# Tuning a helical minibinder against MPN domain-containing protein

The starting design is a 65-residue minibinder that lays two helices across a mostly helical surface of its target, MPN domain-containing protein. Every structure and binding outcome here is a computed prediction, and none has been measured experimentally.

Target sequence: MVVRDDLGRYSFRGKQTEQDILGVAEDILLRRLDRLGTMTSPTESAAFLRMRLAHLPHEEFHAVWLDNRHRVLTVESVARGTIDSATIHVREVVKSALRWNAAAVIFAHNHPSGDAEPSSADRAITRQLKEALTLVEVRVLDHIVVANGGTVSLAQRGWC

Starting binder: SAEMTRQYKLIIEDFQPLIDILSQNIKDAKEDGDSEESIQSLQRLRAVITNLADEMREYIRKEEQ

In silico complex, binder last:
Amino acid sequence: MVVRDDLGRYSFRGKQTEQDILGVAEDILLRRLDRLGTMTSPTESAAFLRMRLAHLPHEEFHAVWLDNRHRVLTVESVARGTIDSATIHVREVVKSALRWNAAAVIFAHNHPSGDAEPSSADRAITRQLKEALTLVEVRVLDHIVVANGGTVSLAQRGWC
Amino acid sequence: SAEMTRQYKLIIEDFQPLIDILSQNIKDAKEDGDSEESIQSLQRLRAVITNLADEMREYIRKEEQ
Repeated sequence: MVVRDDLGRYSFRGKQTEQDILGVAEDILLRRLDRLGTMTSPTESAAFLRMRLAHLPHEEFHAVWLDNRHRVLTVESVARGTIDSATIHVREVVKSALRWNAAAVIFAHNHPSGDAEPSSADRAITRQLKEALTLVEVRVLDHIVVANGGTVSLAQRGWC
Repeated sequence: SAEMTRQYKLIIEDFQPLIDILSQNIKDAKEDGDSEESIQSLQRLRAVITNLADEMREYIRKEEQ
């Protein structure tokens, strides 16, 4: 069991599972980086997304739904498995964006291989999602590819 | 920025107990004969936390030069 006190300090009782530790690490990042205002910096979003995704032994595709001030509304797992148009259903992503009343989104997925270089499929699905979400006034801010030890921002490459 | 440096220092501090717990859990799992997959999962999580802390330390070092 993990308890956070009024001073933001964590205490641990009994044995902690891997999921307990991951949850604490994610909470630390989200809470501390929220003091900086928003998840608008590639560096800040990359740190959180590396924590969430880098340890996974399989590919997952996640969406960080943001409000109009770029505060995090929720982080949603969209798909598990190879990332392409067969596993990412644009209609379902649009439905989620509207359900969360999002103004913006950061997409992310991991490469268990350790190479963060975006594939042509990664670029293609990003373009499709951006086109669809633009129609409903949801901005795709970035797509971050996560691997052990590093990230690549498609926006920084000019591909988002 | 000065505020980013302050928050990174706090994150590094907060991460250390997690690294320590993971290190102990890995030791226990090896002694208990747990599966290689479960041990590697713990090792991957520890590596992610450690690598992030190291990168934050490097950011702080450059900012304070």

On binder helix 1, I11, F15 and L18 cover a hydrophobic strip that includes target I21, A25, I28 and L29, while binder D14 pairs with target R31 and R32. On helix 2, binder V48, I49 and L52 gather around target M51, and binder E55 forms a salt bridge with target R50.

Each candidate makes substitutions in the working design, meaning the best binder so far, and is compared with it.

## 1. L45F

Binder L45, on helix 2, rests against target I21 and L22. For the L45F variant, the predicted strength of binding shrinks.

The phenylalanine keeps those partners and reaches target H55, but contacts disappear elsewhere: binder F15 leaves target A25, binder V48 leaves target M51, and binder N25 loses its hydrogen bond to the backbone of target Q16. The ring probably nudges both helices out of place. Leucine stays.

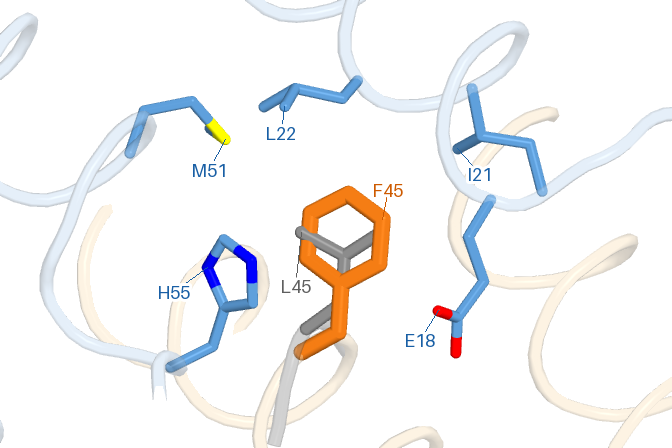
L45F near target I21, L22 and H55, with the old side chain in gray, the new one in orange and target residues in blue. Dashes in these pictures mark polar contacts in a single prediction; a bond that most other predictions lack is treated as absent in the text.

## 2. Q7E

Binder Q7, early in helix 1, lies against target L36. Introducing Q7E is predicted to leave binding to the target about as it was.

The glutamate holds on to target L36 and adds a salt bridge with target R32. An exposed ion pair often gains little over the same charges surrounded by water, which may be the case here. The working design is unchanged.

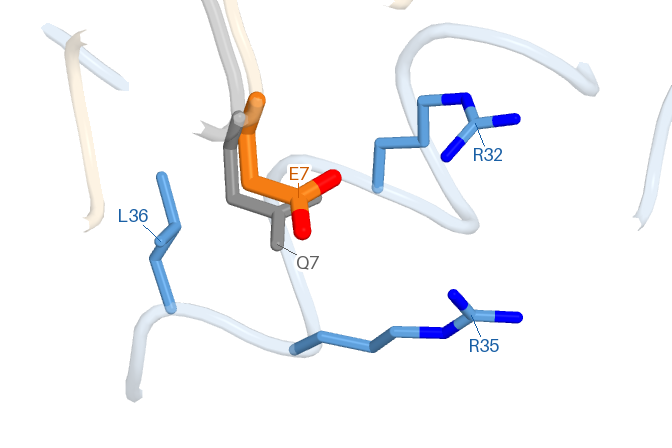
Q7E beside target R32, R35 and L36.

## 3. R44Q/V48I/E55H

Along helix 2, binder R44 leans on target H55 and hydrogen bonds to its backbone, binder V48 touches target M51 and A54, and binder E55 pairs with target R50. Adding R44Q/V48I/E55H to the binder is expected to make binding much weaker.

The candidate cannot be placed reliably on the target, so there are no new contacts to read. Lost polar interactions or crowding by isoleucine could be responsible, but their effects cannot be separated. The set is dropped.

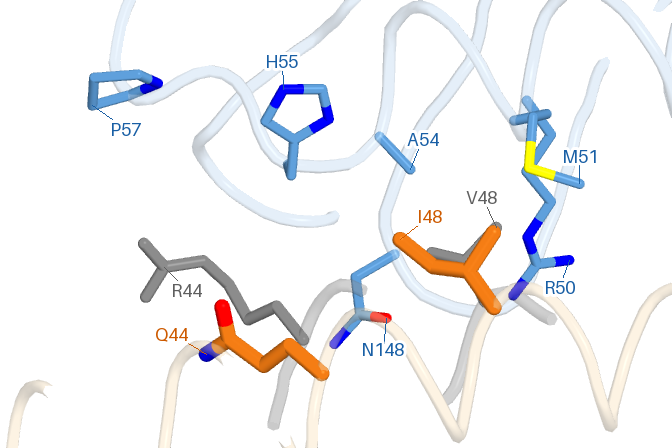
V48I and R44Q with target M51, A54 and H55.

## 4. M4K/Q7E/D14E

On helix 1, binder M4 only grazes target L36 and E44, and binder Q7 touches target L36. Binder D14 sits on target I28 and pairs with target R31 and R32. With the working design as the baseline, M4K/Q7E/D14E raises predicted affinity for the target.

Binder K4 now lies against target L36 and forms a salt bridge with target E44, which also gains a hydrogen bond from binder Y8. Binder E7 pairs with target R32 and R35, while binder E14 keeps target I28 and R32 but lets go of R31. Better charge matching along the helix is a plausible reason, though no single substitution can take the credit, and Q7E alone was neutral. This becomes the working design.

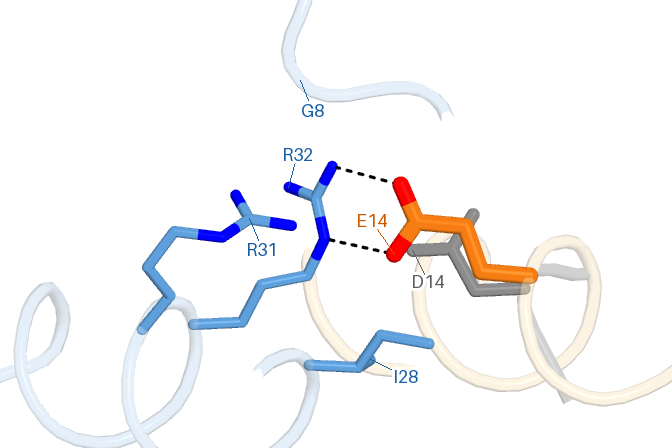
D14E beside target I28, R31 and R32.

## 5. L18E/V48I/E55N

Binder L18 nestles among target F12, I21, V24 and A25. On the other helix, binder V48 meets target M51 and A54, and binder E55 pairs with target R50. Once L18E/V48I/E55N is in the sequence, computed affinity is far lower.

No dependable bound arrangement emerges. A carboxylate in the hydrophobic site of binder L18 is a natural suspect, because burying an unpaired charge is costly, but the other substitutions may contribute. None is kept.

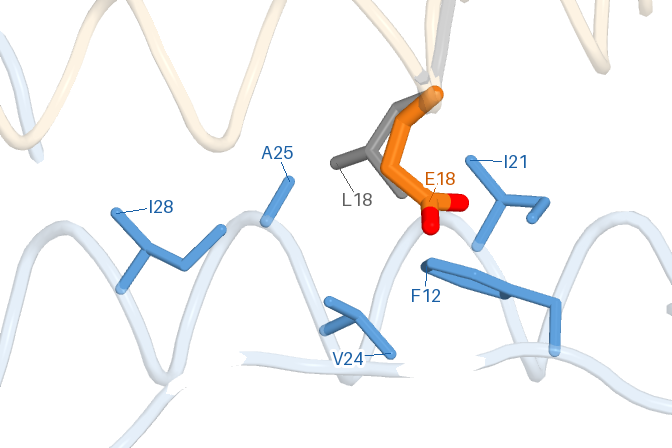
L18E, with the variant laid onto the earlier design's pose, among target F12, I21, V24 and A25.

## 6. F15N/L45V/E55M

Binder F15 spans target A25, I28, L29 and M51, binder L45 touches target I21 and L22, and binder E55 pairs with target R50. For the F15N/L45V/E55M variant, the modelled strength of binding shrinks sharply.

Binder N15 hardly reaches the patch that the ring covered. Binder V45 meets target E18 and L22, and binder M55 meets target T43 and A47 with no salt bridge. Binder I11 and I21 also lose some packing. Poorer hydrophobic filling and the missing charge likely add up, and the candidate is set aside.

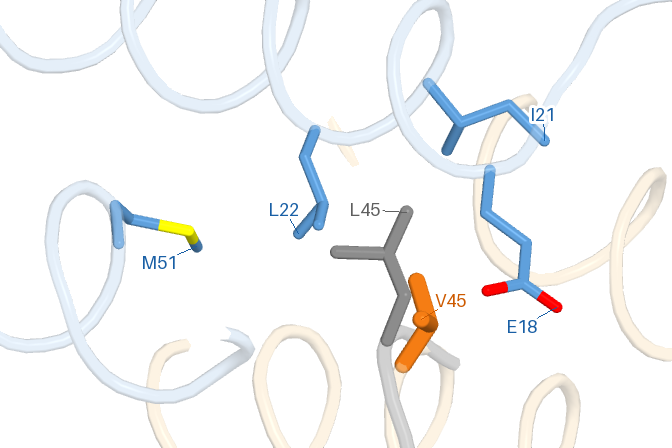
L45V with target E18, I21, L22 and M51.

## 7. K4L/N25K/L52M

Binder K4 touches target L36 and pairs with target E44. Binder N25 hydrogen bonds to the backbone of target Q16, and binder L52 sits against target A47, R50 and M51. Introducing K4L/N25K/L52M is predicted to lower binding to the target.

Binder K25 preserves the backbone hydrogen bond, and binder M52 adds target L29 to the old contacts. Binder L4 still touches target E44 but cannot complement its charge. That is the most visible loss, although it is not isolated as the cause. The working design stands.

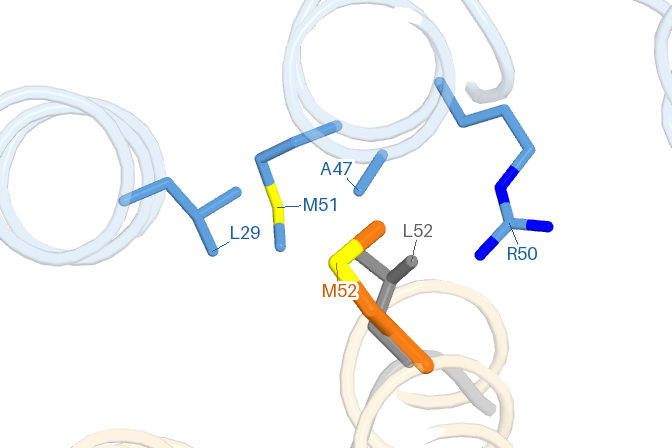
L52M among target L29, A47, R50 and M51.

## 8. E7L

Binder E7 forms salt bridges with target R32 and R35 and rests on target L36. Adding E7L to the binder should make predicted binding weaker.

Leucine retains only the contact with target L36, and binder R6 now sits close to the similarly charged target R35. Since glutamine and glutamate performed alike earlier, the penalty may reflect a nonpolar group among arginines as much as the lost salt bridges. Glutamate stays.

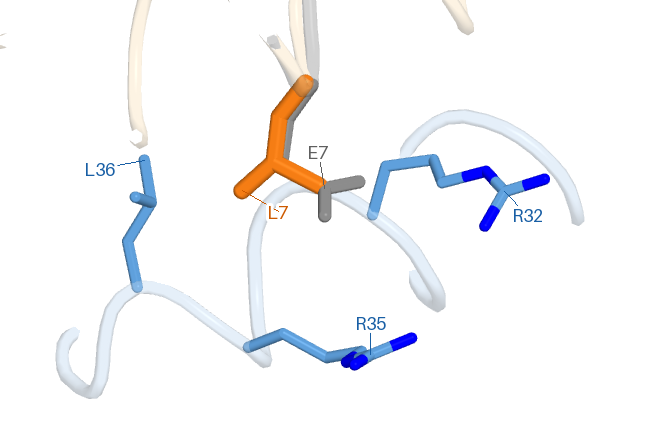
E7L beside target R32, R35 and L36.

## 9. I11N

Binder I11, on helix 1, is tucked among target I28, L29, R32 and L33. Against the working design, I11N greatly lowers computed affinity for the target.

The variant has no trustworthy placement on the target. Because this is a lone substitution, it points directly to position 11 as an anchor. An amide probably gives up water there without finding hydrogen bond partners, so isoleucine is retained.

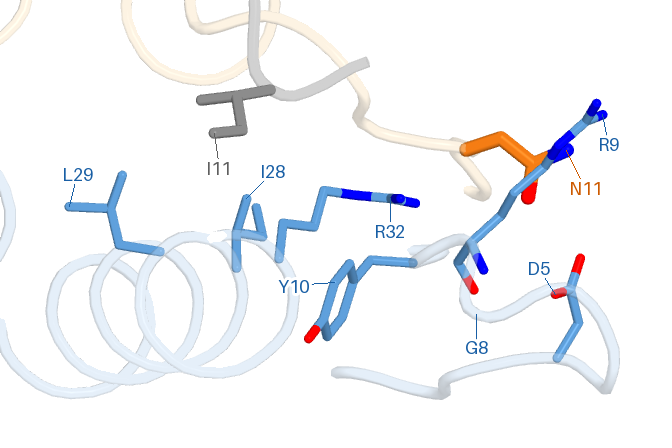
I11N, with the variant laid onto the earlier design's pose, near target I28, L29 and R32.

## 10. L22I

Binder L22, further along helix 1, touches target I21. Once L22I is in the sequence, predicted affinity is essentially unchanged.

Isoleucine makes the same contact, suggesting that this spot accepts either branching pattern in a hydrophobic side chain of this size. The substitution is not carried forward.

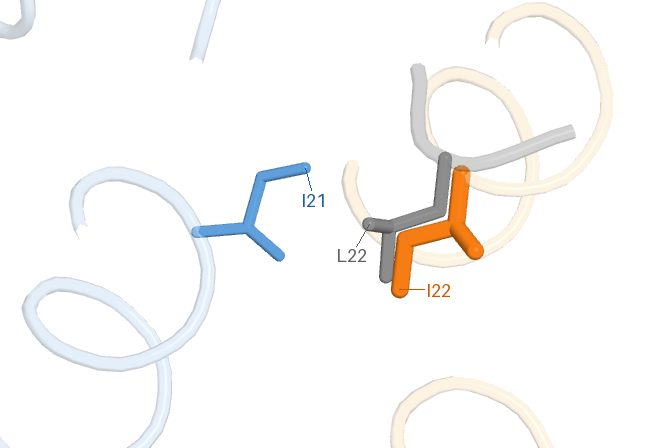
L22I next to target I21.

## 11. L42H

Binder L42, on helix 2, lies against target E18. For the L42H variant, the modelled strength of binding persists at about the same level.

Histidine also lies against target E18, with no new hydrogen bond or salt bridge. This looks like a rim position where hydrophobicity matters little. The working design keeps leucine.

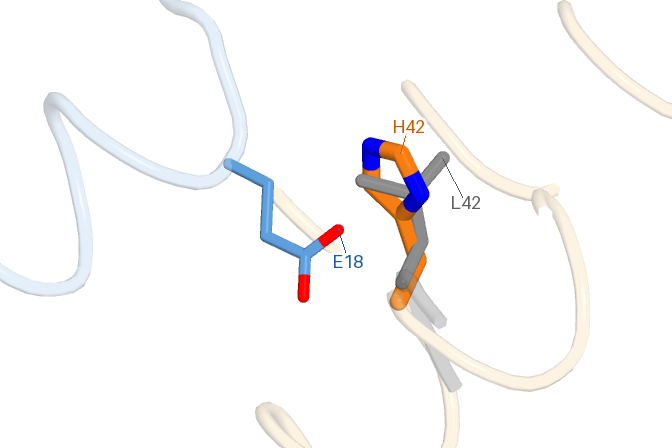
L42H next to target E18.

## 12. E7D/L42Y/E55I

Binder E7 engages target R32, R35 and L36, binder L42 touches target E18, and binder E55 pairs with target R50. Introducing E7D/L42Y/E55I is expected to lower binding to the target substantially.

The shorter binder D7 keeps target R35 and L36 but misses R32, and binder I55 merely brushes target T43. Binder Y42 stays on target E18, joined by binder L45. Meanwhile, binder R6 approaches target R35 and binder I11 loses target L33. Weaker charge pairing on both helices may explain the drop, and the set is discarded.

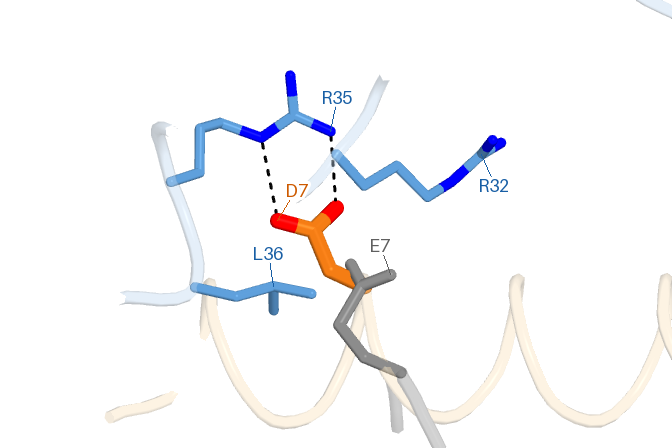
E7D beside target R32, R35 and L36.

## 13. I49M

In the working design, binder I49 reaches from helix 2 to target A25 and M51. Adding I49M to the binder should make modelled binding tighter.

Methionine has the same partners, and binder F15 actually loses its contact with target M51, so the contacts do not explain the gain. A flexible, unbranched chain may simply fit more comfortably. I49M joins the working design.

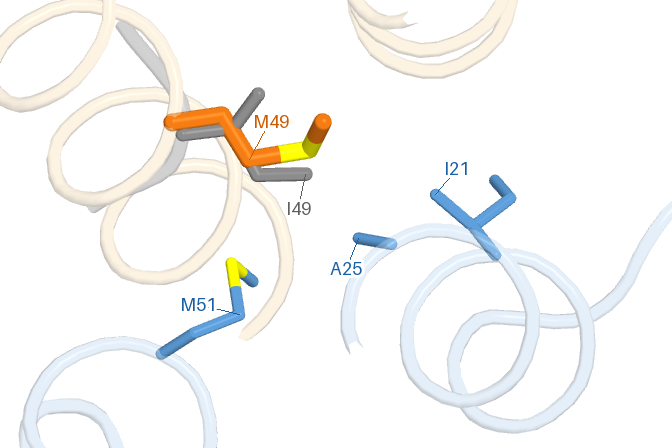
I49M with target I21, A25 and M51.

## 14. E36K

Binder E36, on helix 2, has no consistent partner on the target. With the working design as the baseline, E36K keeps predicted affinity roughly level.

Lysine finds no lasting partner either, so the charge reversal is probably too far from the interface to matter. It is not adopted.

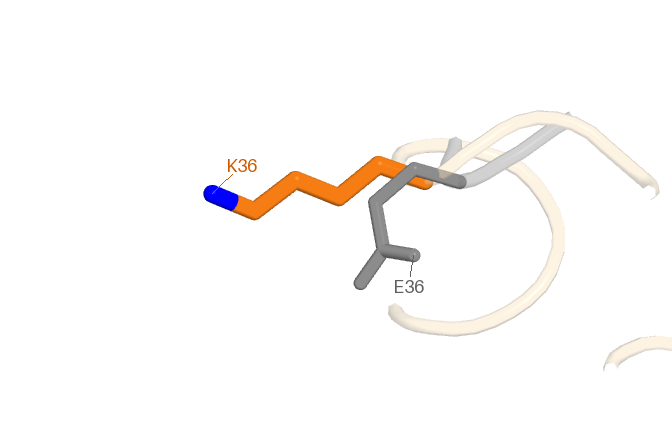
E36K, with no target residue close enough to be drawn.

## 15. E14L

Binder E14 rests on target I28 and forms a salt bridge with target R32. Once E14L is in the sequence, computed affinity is about the same.

Leucine gives up the salt bridge but touches target Y10 as well as I28. Elsewhere, binder V48 gains target H55 and binder I11 loses target L33. The new packing may offset the lost ion pair. Glutamate remains in the working design.

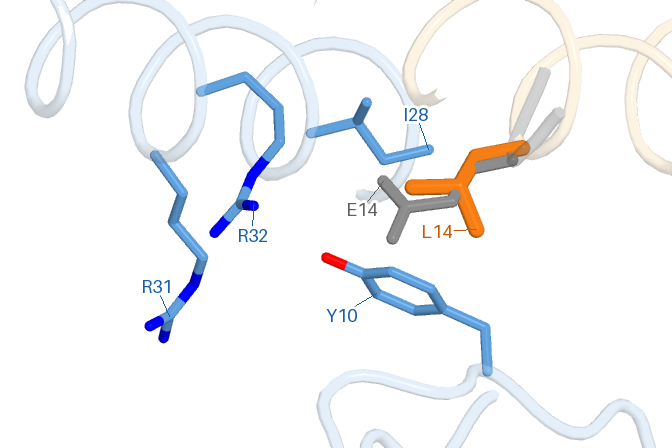
E14L among target Y10, I28, R31 and R32.

## 16. N25Q/D32N/S41Y

Binder N25 hydrogen bonds to the backbone of target Q16, binder D32 makes no regular target contact, and binder S41 hydrogen bonds to target E18. For the N25Q/D32N/S41Y variant, the predicted strength of binding grows.

Binder Q25 keeps the backbone bond, and binder N32 remains unengaged. Binder Y41 lies against target E18 and H55 and hydrogen bonds to that histidine, while binder L45 shifts from target I21 and L22 toward H55. The tyrosine's broad ring and hydroxyl offer a plausible explanation, but it is not tested alone. All three substitutions are carried forward.

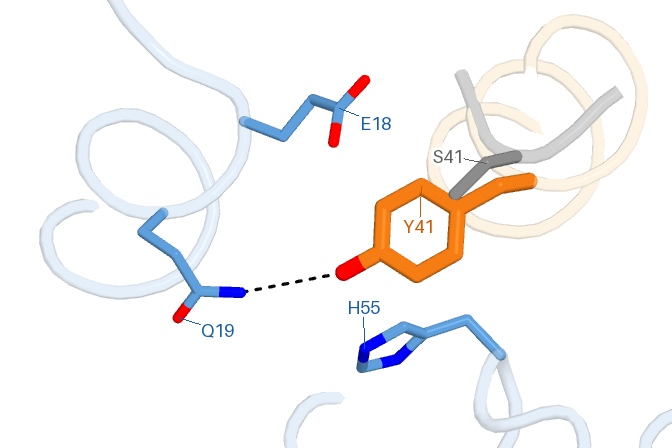
S41Y with target E18, Q19 and H55.

## 17. K4L/L45Q/M56A

Binder K4 engages target L36 and E44, binder L45 now sits against target M51 and H55, and binder M56 just skims target L29. Introducing K4L/L45Q/M56A is predicted to lower binding to the target severely.

The bound position is too uncertain to interpret. Removing a charge partner, making a packing residue polar and trimming a methionine could each contribute. The candidate is not kept.

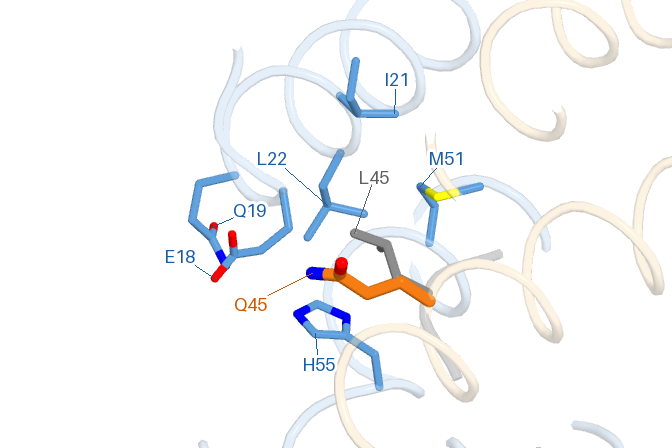
L45Q near target I21, L22, M51 and H55.

## The resulting design and what the target favors

The best design overall is candidate 16, which carries M4K/Q7E/D14E/N25Q/D32N/S41Y/I49M relative to the start. It is predicted to bind far better than the starting design, and its interface is modelled with confidence.

Final binder: SAEKTREYKLIIEEFQPLIDILSQQIKDAKENGDSEESIQYLQRLRAVMTNLADEMREYIRKEEQ

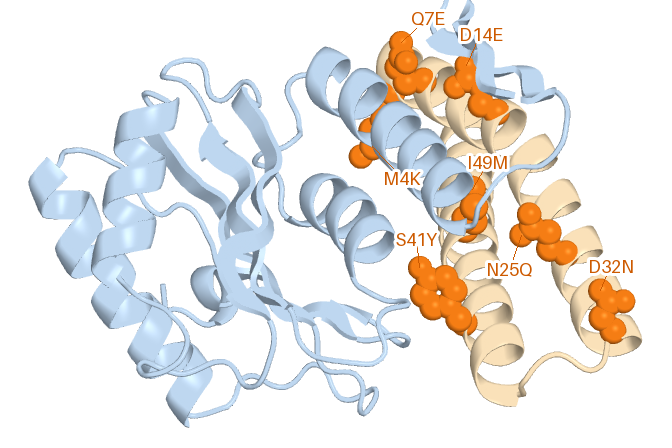
The whole final complex, with the target in pale blue, the binder in pale orange and side chains that differ from the start as orange spheres.

The predictions favor a hydrophobic center, with binder I11, F15 and L18 covering the target helix from I21 to L33, and binder L45, V48, M49 and L52 surrounding target M51. Lone substitutions support isoleucine over asparagine at 11, leucine over phenylalanine at 45, and methionine over isoleucine at 49. The case for binder F15 and L18 rests on their contacts and on combined substitutions.

Around that center, they favor complementary polar groups: binder K4 for target E44, binder E7 for target R32, binder Y41 for target H55, and binder E55 for target R50. Every candidate that replaces binder E55 fares much worse, though always with other changes present. Binder positions 14, 22, 36 and 42 tolerate the lone substitutions tried there.

The predictions argue against polar side chains in the hydrophobic center, extra bulk at binder position 45, and a nonpolar residue at binder position 7, beside the target's arginines.